# Substitutions in a minibinder against a Uma2 family endonuclease

The starting design was a 76-residue minibinder that laid its second strand along a strand of its target, a Uma2 family endonuclease from Amycolatopsis. All structures and changes in binding described here were predicted, and none was measured.

Target sequence: MTARPEPTQSEFPWKIPDHLLSIEEYAALGEPESGFTELVEGRVVMSPSPIRRHNRAAYRLSTILEPQLPPELDVNLDLDVDLGLTPPGQAGFSRRPDFMITYRAANERVDRDSAMFRANEVLVVVEVVSPGSKRTDHKTKHSEYAEAGIPFYWILDLTQPISLVVCHRDGESRYRNGPAVTGVFTTTEPFPCKIDLNALLD

Starting design: EKAEELSEKISKKLEKQYPDEEVKSVRVKDEDEPAFELPEEIARKKRAGVIIVEDGDDIFYFFVTKNKEALKELER

Folding the sequences together gives this model.
């Protein structure tokens, strides 16, 4: 469990970088006192912590999906993924999606090396959006996850009625989006599952 | 203006943490504009500390440096 410490009087527990960071340098920084960070082309990006509804939806999604997963897949919440969009040792690029479905085979390396997941170890990334983040989730991350080679990107919007857009990789650098689904989502790709979207805030 | 209030709040925190340095913020108006690249070029050339803060679709670059003159051009 990666619980963040409560904020103190200090705003930034590390020196603000004056150069572009590699994944290794970024991993050494430690967590901020509030919010979370990602690494975008070597620059640290801070974002506010999710609100309760956001975290609840991700949690409920995990409880709904985990019993439906094939044995080779696993659920991971709120962990970093190295997108591999830049060469090793150079300015790094990592994201911290709300929710991932990953291949269990990656777990040994991640645990042994205290490492990030790599993009090729992720089958589905899910982002839970707020009204104020639609461009970032629908354009910026949409492009980044597709370029990273992640087969599926799910965009979960908690605005009533709760909806899900499934983006499926349809080329080396792009997704094809399905329609926004409300109510009960049923699919066979990337694995058979059924999700009652209205239950995500129970 | 919630985004401007956030920017001011973070600027004040950084000014307290770096009392001998200049803190400037640049709000990104459009992610497709050359402005994304210009703040990054200034940071690289001047070795300024940079942190990006996102709150939804509002994106700010914050620069921290002892070179106060280098950052005056970012007031626009």
């Amino acid at each position: 469990m990666t619980a963040r410490p409560e904020p103190t009087q200090s705003e930034f527990p590390w020196k603000i970088p004056d150069h572009l960071l590699s994944i290794e340098e970024y991993a050494a920084l430690g967590e901020p006192e509030s919010g979370f960070t990602e690494l975008v082309e070597g620059r640290v990006v801070m974002s506010p912590s999710p609100i309760r509804r956001h975290n609840r939806a991700a949690y409920r999604l995990s409880t709904i999906l985990e019993p439906q997963l094939p044995p080779e897949l696993d659920v991971n919440l709120d962990l970093d993924v190295d997108l591999g969009l830049t060469p090793p040792g150079q300015a790094g690029f990592s994201r911290r999606p709300d929710f991932m479905i990953t291949y269990r085979a990656a777990n040994e390396r991640v645990d042994r090396d205290s490492a990030m997941f790599r993009a090729n170890e992720v089958l589905v990334v899910v982002e839970v959006v707020s009204p104020g983040s639609k461009r970032t989730d629908h354009k910026t991350k949409h492009s980044e996850y597709a370029e990273a080679g992640i087969p599926f990107y799910w965009i979960l919007d908690l605005t009533q009625p709760i909806s899900l857009v499934v983006c499926h990789r349809d080329g080396e650098s792009r997704y094809r989006n399905g329609p926004a689904v409300t109510g009960v989502f049923t699919t066979t790709e990337p694995f058979p599952c059924k999700i009652d979207l209205n239950a995500l805030l129970d | 203006e919630k985004a401007e209030e956030l920017s001011e709040k973070i600027s004040k925190k950084l000014e307290k943490q770096y009392p001998d340095e200049e803190v400037k913020s640049v709000r990104v108006k459009d992610e497709d504009e050359p402005a994304f690249e210009l703040p990054e070029e200034i940071a690289r050339k001047k070795r300024a500390g940079v942190i990006i803060v996102e709150d939804g679709d509002d994106i700010f670059y914050f620069f921290v440096t002892k070179n106060k003159e280098a950052l005056k051009e970012l007031e626009r």

The binder's Ile52 and Glu54 made backbone hydrogen bonds with the target's Val44 and Met46, and its Val50 did the same with Pro17. Binder Ile51 packed against target Phe12, Trp14, Ile16 and Met46, while the binder's first helix also rested on Phe12. Farther out, binder Glu40 and Glu31 formed salt bridges with target Arg43 and Arg135, respectively, and binder Asp57 met the target between Gly132 and Thr136.

## Val50Asp and Val53Leu

This mutant, changed twice in the second strand, was a far poorer predicted binder than the start. Asp50 lost valine's backbone bond to target Pro17 and its packing on Arg43. Leu53 reached target Met46, Ser47 and Pro48, but the pose shifted. A charge at position 50 may have disturbed the pairing, though the substitutions were not tested separately.

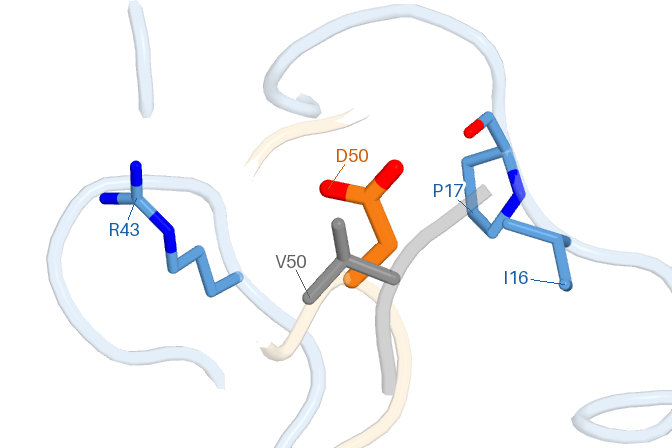
Val50Asp beside target Ile16, Pro17 and Arg43, with the old side chain gray, the new one orange and target residues blue. Throughout, dashed lines are the polar contacts of just the one model drawn; a bond that most other predictions lack is treated as absent in the text.

## Glu31Asp and Ile51Tyr

The calculation strongly disfavored this pair. The shorter Asp31, in a loop, gave up the salt bridge to target Arg135. In the second strand, Tyr51 kept target Trp14, Ile16 and Met46 but lost Phe12. Either loss could have contributed.

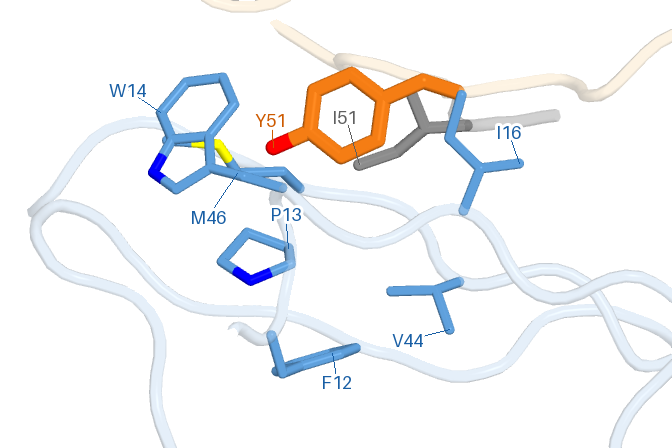
Ile51Tyr with target Phe12, Pro13, Trp14, Ile16, Val44 and Met46.

## Tyr18His

Tyr18His, in the loop after the first helix, was predicted to be neutral. Histidine still packed on target Ile16 but lacked tyrosine's hydrogen bond to that residue's backbone, suggesting that the bond was dispensable.

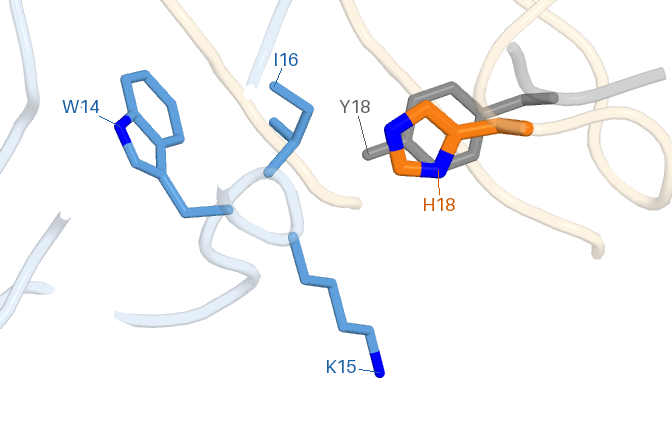
Tyr18His near target Trp14, Lys15 and Ile16.

## Gly49Asn and Val53Tyr

Together, these second-strand substitutions underperformed in silico. Both added packing, Asn49 on target Ile16 and Asp18, and Tyr53 on target Met46 and Pro48. However, binder Val50 lost its backbone bond to Pro17, so the added bulk may have come at the expense of backbone pairing.

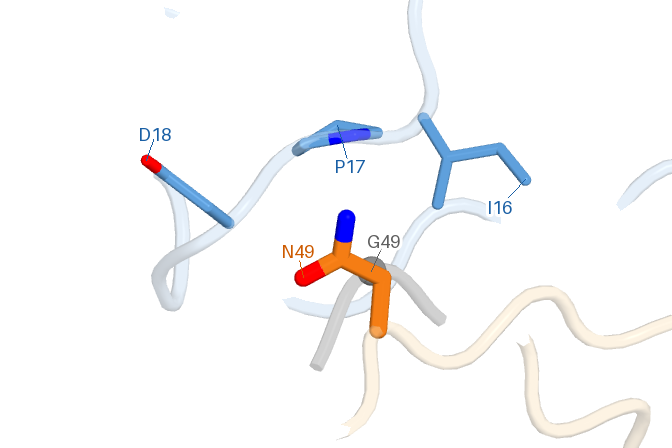
Gly49Asn alongside target Ile16, Pro17 and Asp18.

## Leu38Gln and Glu54Gln

This mutant was a better predicted binder and replaced the start as the best design so far. Position 38, in the second helix, had no lasting target contact before or after. In the second strand, Gln54 kept the backbone bond to target Met46 and traded packing on Val45 for hydrogen bonds to Thr136 and, through its backbone, Ser47.

A neutral amide may suit this spot, since Glu54 had approached the target's acidic Asp137 or Glu38 in earlier mutants. Still, neither substitution was tried alone, and both were carried forward.

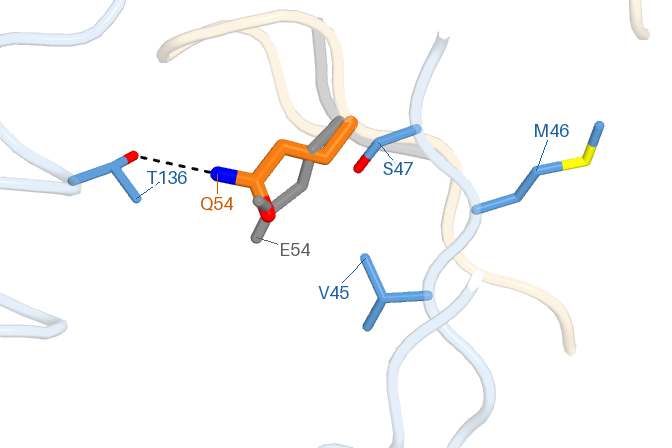
Glu54Gln with target Val45, Met46, Ser47 and Thr136.

## Ile51Tyr

On its own, Ile51Tyr was predicted to be deleterious relative to the best design so far. The ring gained target Trp14 but lost Val44, and neighboring binder Ile52 lost its backbone bond to Val44. Tyrosine was probably too bulky to fill this hydrophobic patch while leaving the strands paired.

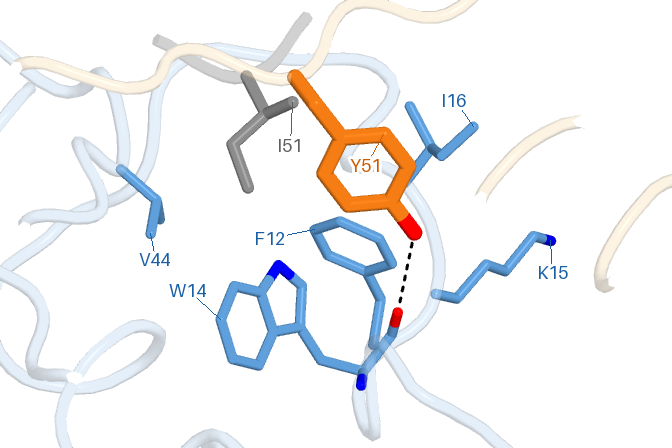
Ile51Tyr among target Phe12, Trp14, Lys15, Ile16 and Val44.

## Val50Ala

The calculation was indifferent to Val50Ala, and it was not kept. Alanine preserved both the backbone bond to target Pro17 and the packing on Arg43. A methyl group was apparently enough at this strand position.

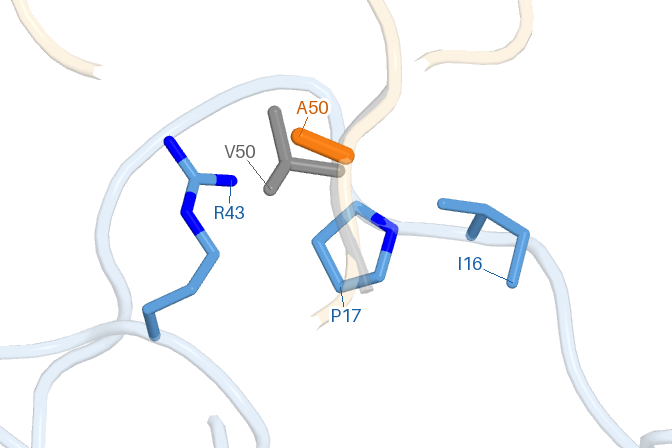
Val50Ala next to target Ile16, Pro17 and Arg43.

## Gly56Ser

Gly56Ser, in the loop after the second strand, underperformed badly in silico. Glycine's backbone had hydrogen-bonded to target Thr136, whereas serine only grazed Pro131, Gly132 and Ser133. Binder Gln54 and Asp57 also lost hydrogen bonds to the target. The loop may need a backbone shape that glycine adopts most easily.

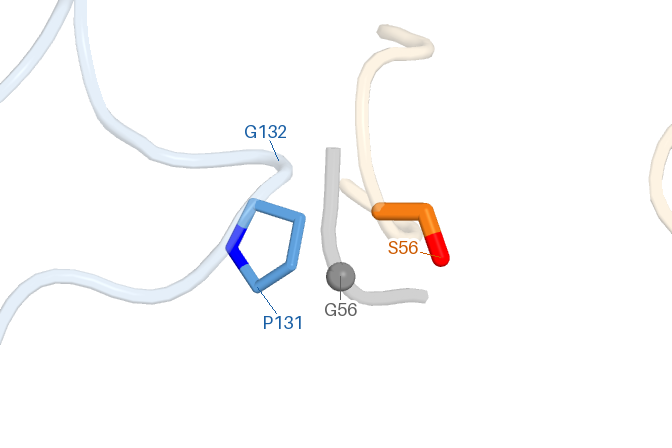
Gly56Ser near target Pro131 and Gly132, with the old binder laid onto the new pose.

## Arg47Lys

Swapping Arg47 for lysine gave neither a better nor a poorer predicted binder. Both side chains, in the loop before the second strand, carried a positive charge and only brushed target Asp18.

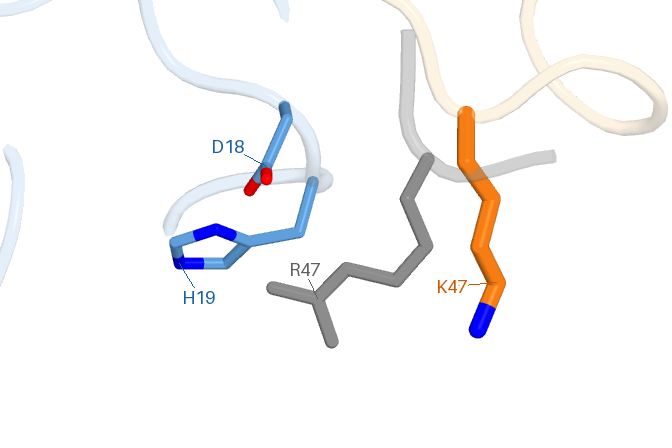
Arg47Lys beside target Asp18 and His19.

## Lys13Asn and Ile52Ala

The calculation disfavored this combination. In the first helix, Asn13 lost lysine's salt bridge to target Glu11. In the strand, Ala52 kept isoleucine's backbone bonds and still touched target Arg43 and Val45, but binder Glu40 and Val50 stopped packing on Arg43. The missing charge, the smaller side chain or both could have been responsible.

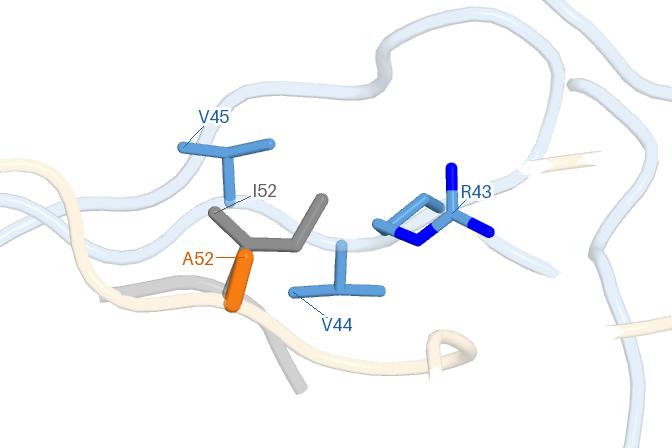
Ile52Ala against target Arg43, Val44 and Val45.

## Val50Ser

Val50Ser made a poorer predicted binder. Serine held the backbone bond to target Pro17 but no longer packed on Arg43. Since the similarly small alanine was tolerated, polarity was the likelier problem, which would also fit the aspartate mutant.

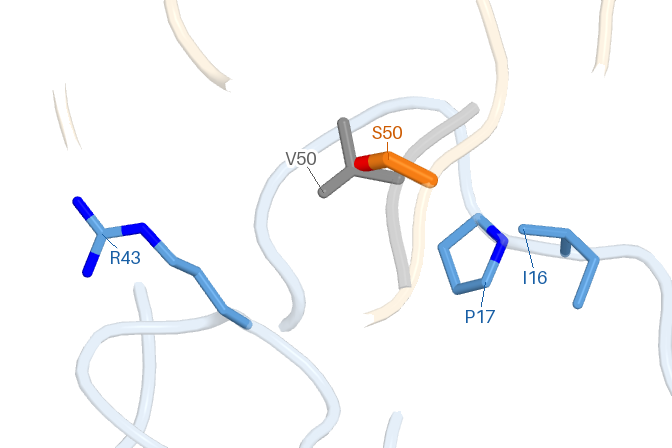
Val50Ser with target Ile16, Pro17 and Arg43.

## Lys9Leu

In silico, Lys9Leu performed on a par with the best design so far. Neither residue at this first-helix position held a contact with the target, so the added hydrophobic surface had no apparent partner.

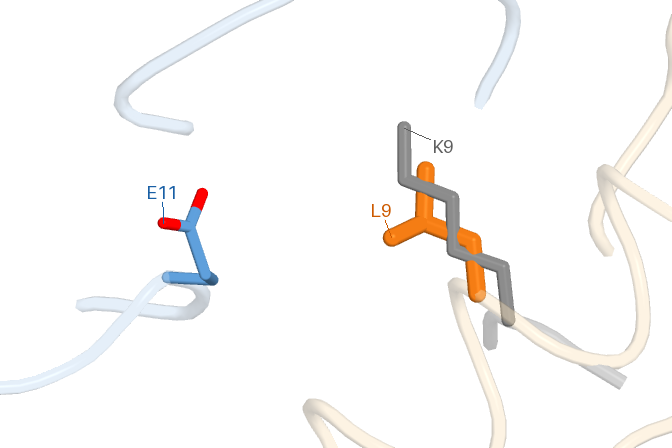
Lys9Leu with target Glu11.

## Ala48Leu

Ala48Leu was predicted to be beneficial, and this mutant became the best design so far. Like alanine, the loop leucine only skimmed target Pro17 and Asp18. Elsewhere, binder Ile51 gained packing on target Met46, while binder Tyr18 and Gln54 lost hydrogen bonds to Ile16 and Ser47, respectively. The contacts did not clearly explain the gain.

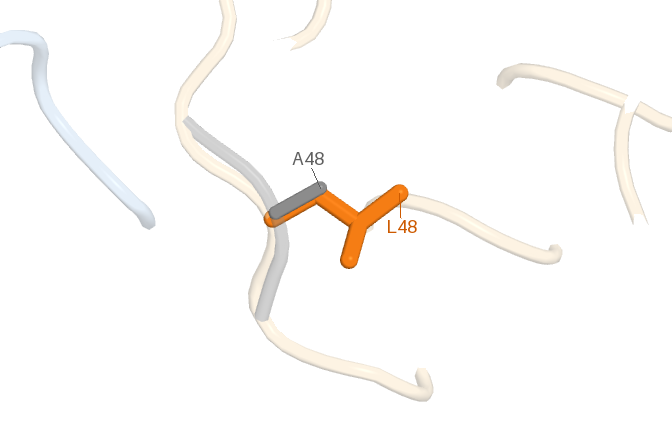
Ala48Leu, with no target residue close enough to be drawn.

## Ile51Val and Gly56Asp

This mutant underperformed the Leu48 design in silico. The shorter Val51 kept target Phe12, Ile16 and Met46 but lost Trp14 and Val44. In the loop, Asp56 packed on target Lys134, where glycine had made only glancing contacts nearby. An underfilled patch and the loss of glycine were both plausible causes.

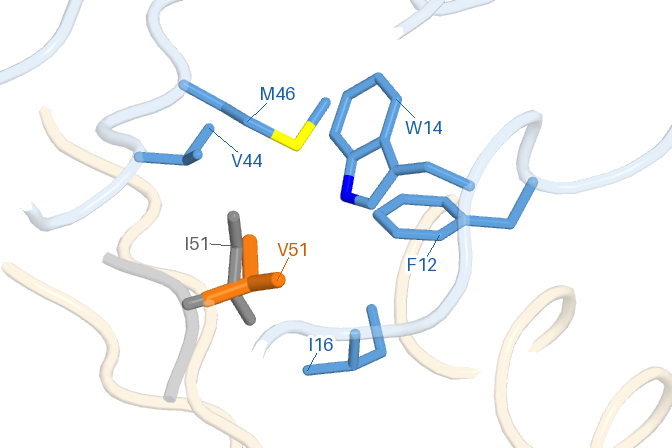
Ile51Val with target Phe12, Trp14, Ile16, Val44 and Met46.

## Lys9Glu

Reversing the charge with Lys9Glu was predicted to be neutral, and the substitution was dropped. Like lysine and leucine, glutamate formed no steady contact with the target from this helix position.

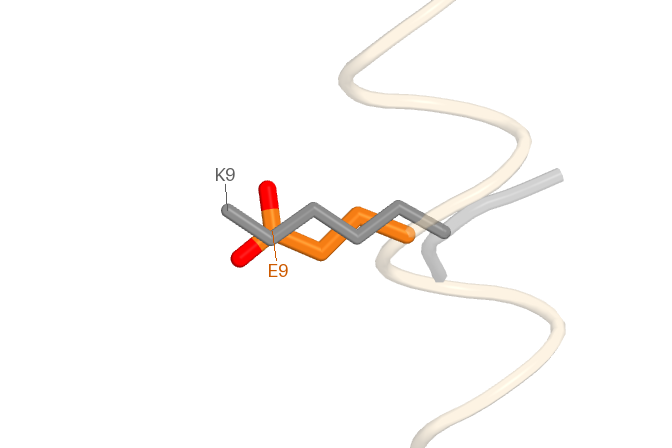
Lys9Glu, with no target residue near enough to be shown.

## The overall best design

The overall best carried Leu38Gln, Ala48Leu and Glu54Gln. It was a far better predicted binder than the start, and its interface was modelled with confidence.

Final design: EKAEELSEKISKKLEKQYPDEEVKSVRVKDEDEPAFEQPEEIARKKRLGVIIVQDGDDIFYFFVTKNKEALKELER

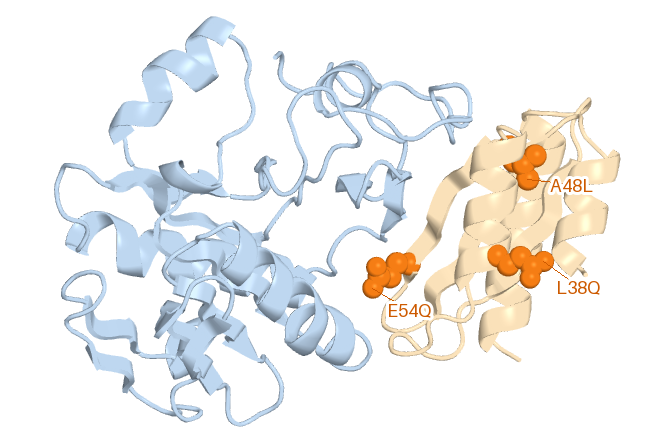
The final complex, with the target pale blue, the binder pale orange and side chains that differ from the start as orange spheres.

## What this target wants from a binder

The predictions favored a binder strand that kept its backbone bonds to target Pro17, Val44 and Met46 through positions 50, 52 and 54. Binder position 50 needed a nonpolar side chain against Arg43, either valine or alanine. At 51, isoleucine best fitted the patch of target Phe12, Trp14, Ile16, Val44 and Met46, and Ile52 covered Arg43 and Val45 on the other face.

The calculation also favored glycine at binder position 56, leucine at 48, and glutamine at 54, reaching target Thr136, when introduced together with Gln38. At the rim, the final design paired its Lys13, Glu40 and Arg47 with target Glu11, Arg43 and Asp18, respectively. Binder positions 9, 18 and 47 tolerated the replacements tried.

The changes to avoid, by these predictions, were a polar residue at 50, tyrosine at 51 and a side chain at 56. Larger residues at 49 and 53, and smaller ones at 31, 51 and 52, were disfavored too, but were seen only in double mutants. Extra packing did not pay off in the calculation when backbone pairing was lost with it.